Reading a nanobody interface one replacement at a time

The target is the cyanophycin synthase-like N-terminal domain-containing protein from Berryella wangjianweii, possibly one domain of it. The binder is a nanobody, a single antibody domain that usually grips with three loops, CDR1 to CDR3, held on a framework. Every structure and verdict here is a prediction model's reading of the interface, not a laboratory result.

Target sequence: MQAGDPRQSRFQVRRIRIRADRLECTVCVPCPELRRTTPKIAQEALAMRPSLAHHACINERGRTFRAVLDDTATPHLFEHFVVDCQVRRAHDAHRTFVGTTCWICEREGLALVELSFADDLQALDAVREAAGLMNELLGRCCS
Starting binder sequence: DVQLVESGGGLVQPGGSLRLSCAASESISRIFIMAWYRQGPGEQRELVAVIASSGNANYADSVKGRFTISRDNAKNMVYLLMSNLRPEDTAVYYCNRGGFAPWGQGTQVTVSS

The two are predicted to dock like this:
Amino acid sequence: MQAGDPRQSRFQVRRIRIRADRLECTVCVPCPELRRTTPKIAQEALAMRPSLAHHACINERGRTFRAVLDDTATPHLFEHFVVDCQVRRAHDAHRTFVGTTCWICEREGLALVELSFADDLQALDAVREAAGLMNELLGRCCS
Amino acid sequence: DVQLVESGGGLVQPGGSLRLSCAASESISRIFIMAWYRQGPGEQRELVAVIASSGNANYADSVKGRFTISRDNAKNMVYLLMSNLRPEDTAVYYCNRGGFAPWGQGTQVTVSS
Repeated sequence: MQAGDPRQSRFQVRRIRIRADRLECTVCVPCPELRRTTPKIAQEALAMRPSLAHHACINERGRTFRAVLDDTATPHLFEHFVVDCQVRRAHDAHRTFVGTTCWICEREGLALVELSFADDLQALDAVREAAGLMNELLGRCCS
Repeated sequence: DVQLVESGGGLVQPGGSLRLSCAASESISRIFIMAWYRQGPGEQRELVAVIASSGNANYADSVKGRFTISRDNAKNMVYLLMSNLRPEDTAVYYCNRGGFAPWGQGTQVTVSS
């Protein structure tokens, strides 16, 4: 598998659009078997960022991201990595960030991730870091 | 952008039933989470029910066993069937994509004793 090239990465940020009240990330997961998390992916994600387990998350299993982490869309995991990276960059420790994710075209692995942000440059850096974390994670779990 | 329009609210006696509808402007089959929220007078908006694209659902404790969320992907509709209604269920009900703005106008439900 090819690494480091965004066109050939296992998790690709194809486009970022900055709106007044949100960041819109078009992302792609080219490999169909990597479009859902697994218990292994969940374990490795928590090893990278333990705080993910406690993120508030509106979902069908509970009130936190932990409830779905082992079986959710990988773009949804990316959303939570971006939230975590933004929290770490925030000057106000009580600052919260929210997001939502949907498939644009699941058959092609194309999704839209929408995120609130405070500072656009810090948000772009958070997206870049989160994409790196996703690729590191998926690279370790794809074998 | 997905637009969501709520309807089906009304005045009902305690113990009654209502079915709320949420019409989406685009396909909902690809949206991970659809939810119903409600907001009573002077209250913060609260989550009532959640439905995933799989059809799996989750409910607030206060409505568990009385409310049922469902989705009809062919019609781009989300429903909330409310049974055994109580005065404390009085609120404006909103359909939304997991708490992310913008919010619609909502539909008023009034349970009057």

Both chains are numbered sequentially. In the starting model, CDR1 lies along the target's strand residues T101 to W103, with F32 also against A73 and I33 against N59. CDR2 covers the target loop around I58 to E60. In CDR3, F100 rests among R22, V98, G99, T100 and E114 of the target, while R97 forms a salt bridge with E114. Framework residue D1 pairs with the target's R19.

Each round tests one or more replacements on the incumbent, the best design so far.

1. Q: Two replacements come together: V to M at position 50 in CDR2, and F to N at position 100 in CDR3. V50 touches the target's I58 and N59; F100 sits against R22, V98, G99, T100 and E114. Should I expect the pair to leave predicted binding intact, or change it?

A: Change it, much for the worse, by prediction. The model finds no dependable placement for either new side chain. One plausible reason is that small, polar N cannot replace the broad aromatic surface of F, but V50M arrives alongside it, so the blame stays shared. The incumbent stands.

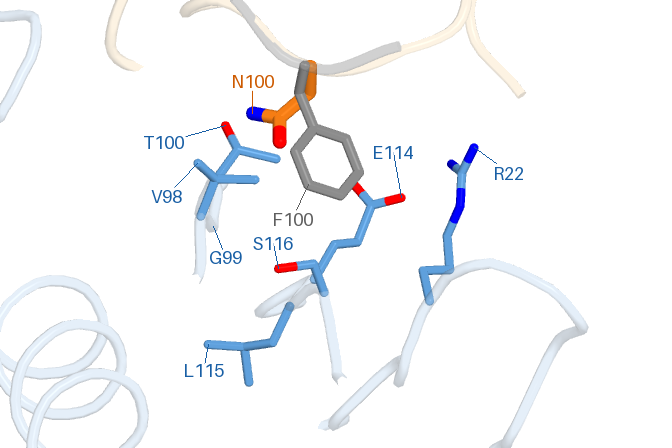
Close-up of F100N, with the variant laid onto the earlier design's pose: old side chain gray, new one orange, and target residues, including R22, V98, T100 and E114, blue. These views use one predicted model apiece and draw its polar contacts as dashes; the discussion ignores those that don't recur across predictions.

2. Q: F to L at position 32 in CDR1. F32 touches the target's A73, T101, C102 and W103. Tell me whether this variant gains or loses predicted affinity.

A: It gains predicted affinity, by a clear step. L32 keeps A73 and T101, gives up C102 and W103, and picks up H76. Perhaps a smaller aliphatic side chain suits this spot better than a bulky ring. L32 joins the incumbent.

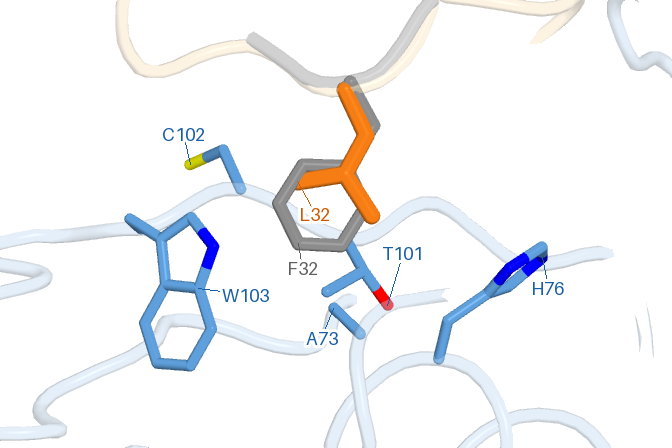
Close-up of F32L with target residues A73, H76, T101, C102 and W103.

3. Q: I to Y at position 31 in CDR1, with A to P at position 101 in CDR3. I31 only grazes the target's C102, and A101 has no steady contact. Does this pair leave predicted binding unchanged?

A: No, predicted binding goes up, again by a clear step. Y31 now rests firmly against C102, P101 comes just within reach of R22, and the binder's I33 loosens its hold on N59. The larger Y surface may help, though the two replacements are not separated. Both are carried forward.

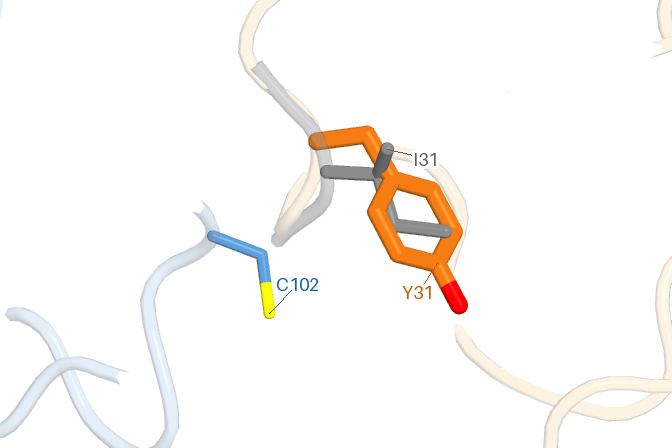
Close-up of I31Y with target residue C102.

4. Q: S to F at position 29, at the edge of CDR1. S29 has no steady contact with the target. Is this an upgrade over the incumbent for predicted binding?

A: No, it's a steep predicted downgrade. F29 finds no steady partner either, yet its neighbors suffer: R30 loses its backbone-to-backbone hydrogen bond with the target's W103, and L32 trades H76 and T101 for C102. The bulk of F probably disturbs the loop. S29 stays.

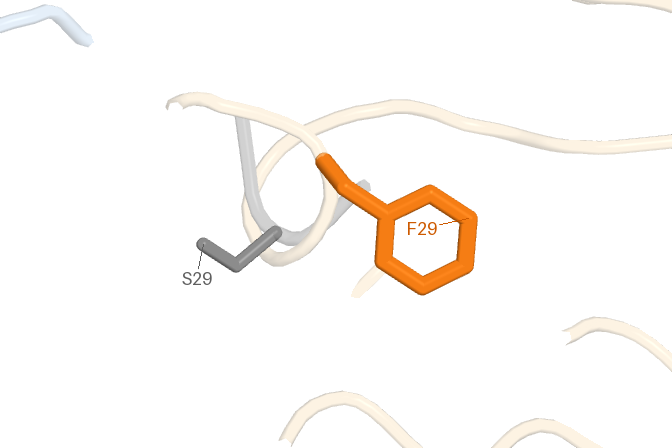
Close-up of S29F, with the old binder laid onto the new pose; no target residue is close enough to be drawn.

5. Q: N to Y at position 56 in CDR2. N56 rests against the target's E60. Is predicted binding preserved in this variant?

A: Yes, essentially preserved. Y56 keeps E60 and adds R61, but the wider contact brings no predicted gain. Perhaps this position simply has room for either side chain. With nothing won, the incumbent keeps N56.

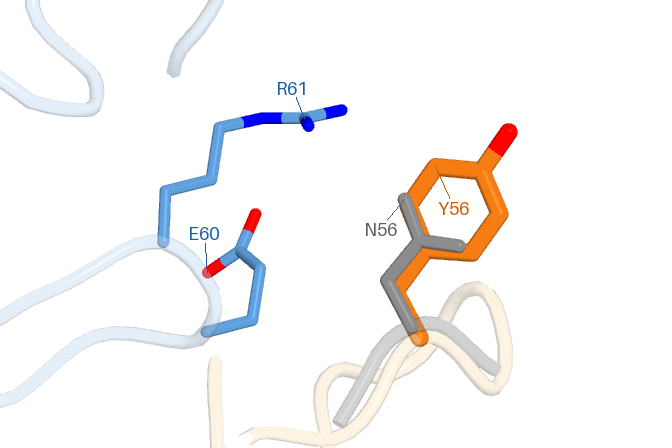
Close-up of N56Y with target residues E60 and R61.

6. Q: I to V at position 33 in CDR1, and A to L at position 52 in CDR2. I33 lightly brushes the target's I58, N59 and E60; A52 sits against E60. Should I expect predicted binding to stay intact, or change?

A: Change, sharply for the worse in the model. Neither new side chain settles into a reliable position, so the contacts cannot say which replacement does the damage, or how. I33 and A52 both stay.

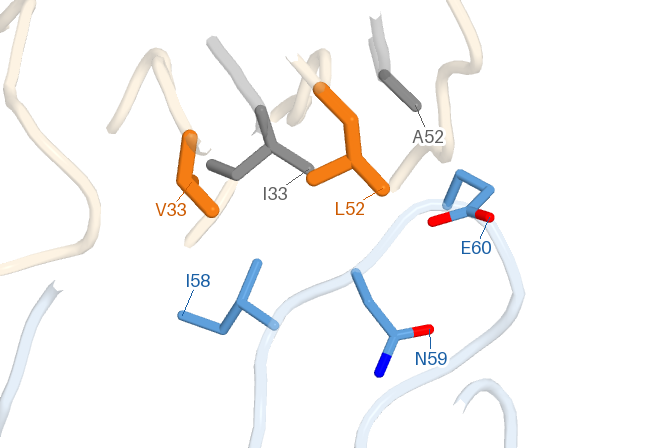
Close-up of I33V and A52L with target residues I58, N59 and E60.

7. Q: N to G at position 58 in CDR2, with R to S at position 97 in CDR3. N58 rests against the target's E60. R97 forms a salt bridge with E114, despite having the like-charged R22 nearby. Does the pair gain or lose predicted affinity?

A: It loses predicted affinity, plainly though not drastically. G58 hardly reaches E60, and S97 has only a faint touch on T100. Binder residue Y37 gains I58 while V50 loses it. Losing the charge pair with E114 is a likely cost, but N58G may contribute too. The incumbent is unchanged.

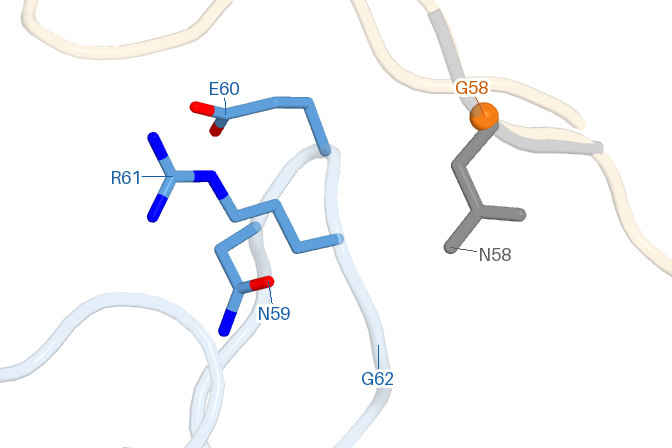
Close-up of N58G with target residues N59, E60, R61 and G62.

8. Q: Y to M at position 31 and I to K at position 33, both in CDR1. Y31 rests against the target's C102; I33 lightly touches I58, N59 and E60. Does this pair leave predicted binding unchanged?

A: No, predicted binding goes up clearly. M31 holds C102 more weakly than Y31 did, while the K33 side chain forms a hydrogen bond to the backbone of I58 and lies against that residue. The new polar contact may outweigh the weaker one, although this round alone cannot prove it. M31 and K33 enter the incumbent.

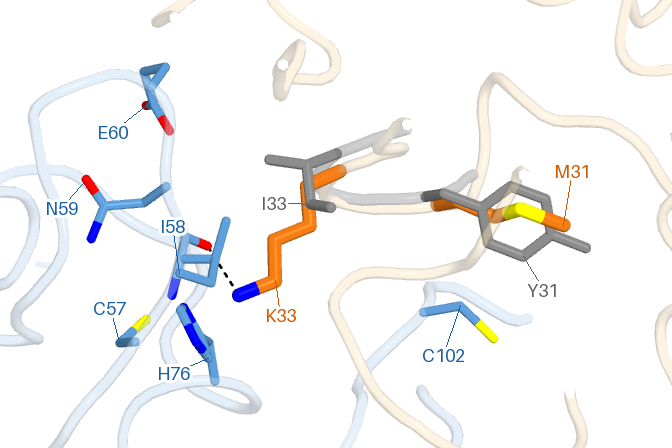
Close-up of I33K and Y31M with target residues including I58, N59, E60 and C102.

9. Q: S to F at position 29 again, now with M to I at position 31, both in CDR1. S29 has no steady target contact, and M31 touches C102 only lightly. Is this an upgrade over the incumbent for predicted binding?

A: No, it's a large predicted downgrade. Neither new side chain has a trustworthy position. S29F alone also fared very badly in the model, so its bulk is a reasonable suspect; what M31I adds is unclear. The incumbent holds.

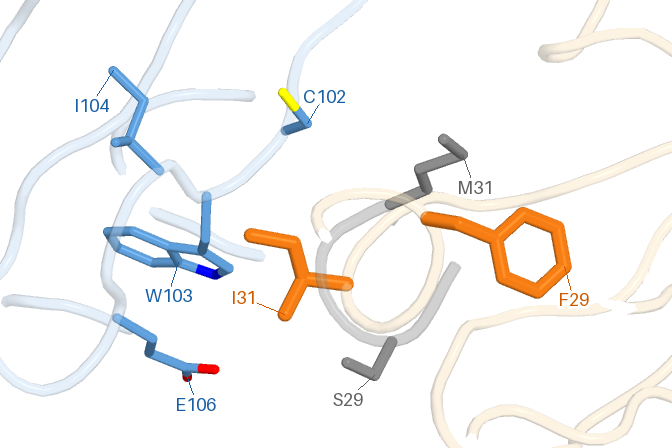
Close-up of M31I and S29F, with the variant laid onto the earlier design's pose and target residues C102, W103, I104 and E106.

10. Q: N to Q at position 58 in CDR2, and F to N at position 100 in CDR3. N58 sits against the target's E60; F100 now touches L115 as well as R22, V98, G99, T100 and E114. Is predicted binding preserved?

A: No, it's greatly reduced in the prediction. Neither replacement is placed with confidence. As before, N offers far less surface than F, which may explain much of the fall, but N58Q could share in it. F100 and N58 remain.

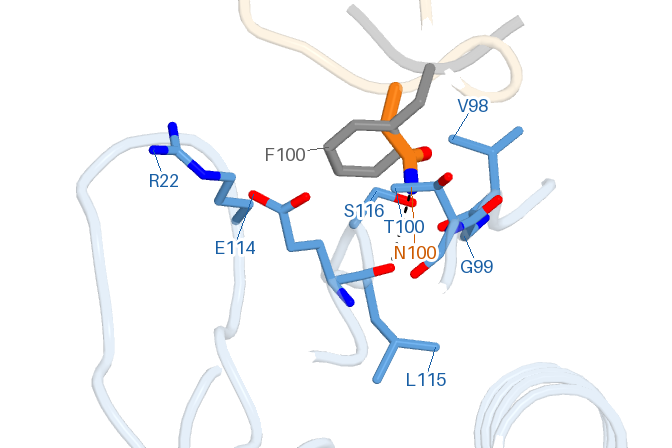
Close-up of F100N with target residues including R22, V98, T100, E114 and L115.

11. Q: R to Y at position 30 in CDR1, and A to G at position 52 in CDR2. R30 lies against the target's W103 and I104, with a backbone hydrogen bond to W103 and a side-chain one to the backbone of I104. A52 rests on E60. Should I expect predicted binding to stay intact, or change?

A: Change, for the worse, by a plain margin in the model. Y30 keeps the W103 backbone bond and both neighbors but loses the side-chain bond to I104. G52 scarcely meets E60. Either loss could matter, and the round does not separate them. R30 and A52 stay.

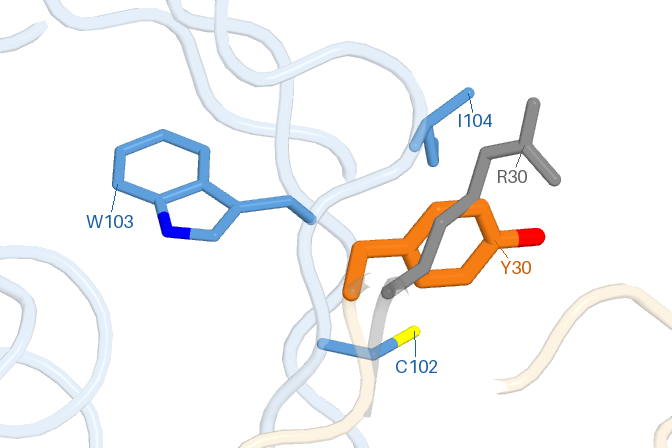
Close-up of R30Y with target residues C102, W103 and I104.

12. Q: N to L at position 58 in CDR2, and F to R at position 100 in CDR3. N58 touches the target's E60; F100 covers R22, V98, G99, T100, E114 and L115. Does this variant gain or lose predicted affinity?

A: It loses a great deal of predicted affinity. L58 keeps E60 and adds G62, but R100 retains only T100. The whole pose shifts, and D1 loses its salt bridge with R19. Replacing an aromatic with a positive charge near the target's R22 is a likely problem, though L58 is not cleared. The incumbent stands.

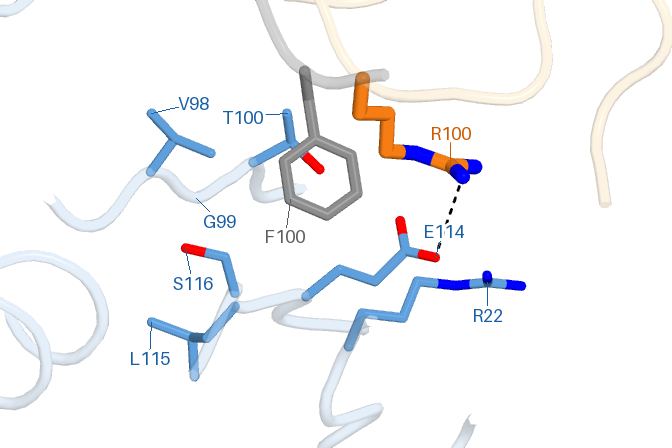
Close-up of F100R with target residues including R22, V98, T100, E114 and L115.

13. Q: L to F at position 32 in CDR1, with N to Q at position 58 in CDR2. L32 touches the target's A73, H76 and T101; N58 touches E60. Does the pair leave predicted binding unchanged?

A: No, predicted binding goes down steeply. Yet F32 keeps all three neighbors and adds C102 and W103, and Q58 still meets E60. The contacts do not explain the drop; they show only that more contact need not mean better predicted binding. L32 and N58 stay.

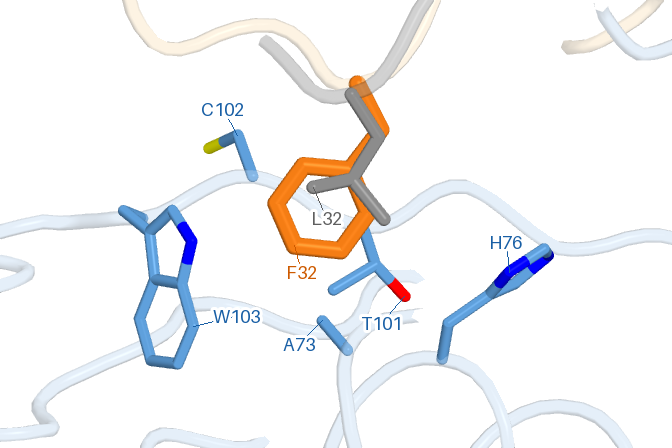
Close-up of L32F with target residues A73, H76, T101, C102 and W103.

14. Q: K to L at position 33 in CDR1. The K33 side chain hydrogen-bonds to the backbone of the target's I58 and lies against that residue. Is this an upgrade over the incumbent for predicted binding?

A: No, it's a severe predicted downgrade. L33 touches I58 and N59 but cannot form a side-chain hydrogen bond. The binder's N58 gains one to the backbone of E60, while V50 loses N59. Since this replacement stands alone, the lost K33 bond is a reasonable explanation. K33 stays.

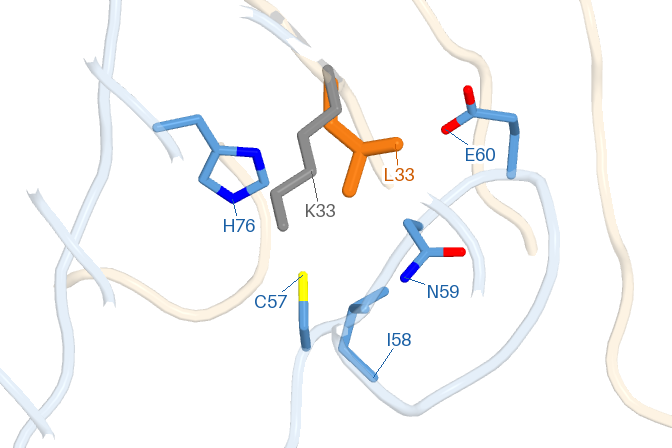
Close-up of K33L with target residues including I58, N59 and E60.

15. Q: L to H at position 32 in CDR1, and N to R at position 56 in CDR2. L32 rests against the target's A73, H76 and T101; N56 rests against E60. Is predicted binding preserved?

A: No, it's strongly reduced in the model. H32 keeps H76 and T101 but loses A73. R56 still meets E60, yet brings its positive charge close to the target's R61. That repulsion may hurt, as may a more polar residue at position 32; the two are not separated. The incumbent is unchanged.

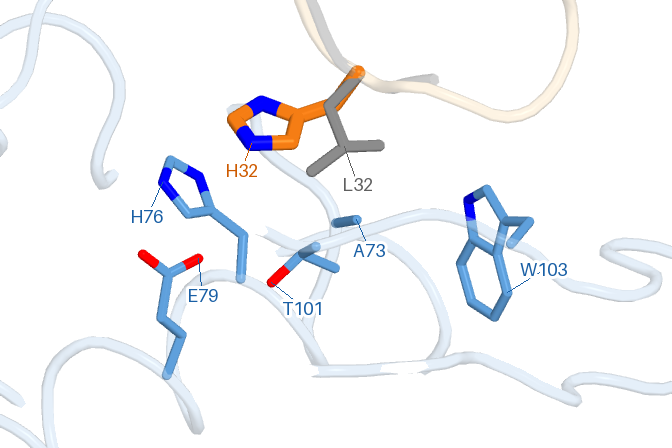
Close-up of L32H with target residues including A73, H76, T101 and W103.

The overall best is therefore the design from round 8. It differs from the start by I31M, F32L, I33K and A101P, and is predicted to bind far better.

Final binder sequence: DVQLVESGGGLVQPGGSLRLSCAASESISRMLKMAWYRQGPGEQRELVAVIASSGNANYADSVKGRFTISRDNAKNMVYLLMSNLRPEDTAVYYCNRGGFPPWGQGTQVTVSS

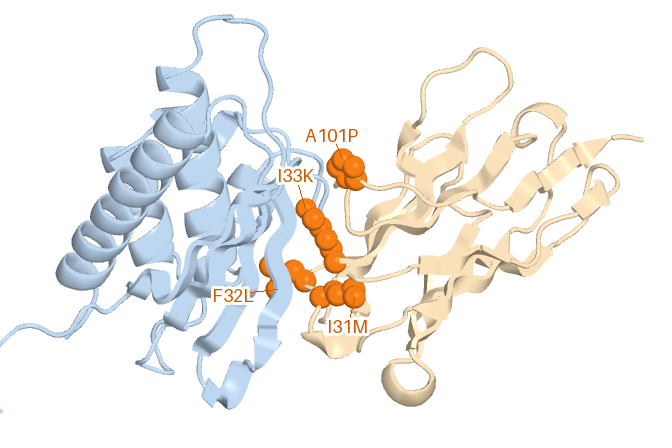
The whole final complex, with the target pale blue, the binder pale orange, and the side chains that differ from the start as orange spheres.

What does this target want from a binder? The predictions favor a broad aromatic at position 100, set among R22, V98, G99, T100, E114 and L115 of the target. N and R both fare badly there, though always with a second replacement. In CDR1, they favor L at position 32 over F, and K at position 33, whose side chain can bond to the backbone of I58; L in its place is strongly disfavored on its own. Position 31 is more flexible: Y and M both appear in improved designs, each with a partner replacement.

Charge deserves attention. R97 opposite the target's E114 and D1 opposite R19 and R22 look worth keeping, and added positive charge near R22 or R61 looks risky. R30, with its bonds to W103 and I104, also seems worth keeping, as do small A52 and N58 beside E60, but the evidence for these comes only from combined replacements. Position 56 accepts Y without predicted gain. The clearest thing to avoid is bulk at position 29, where F is heavily penalized even alone.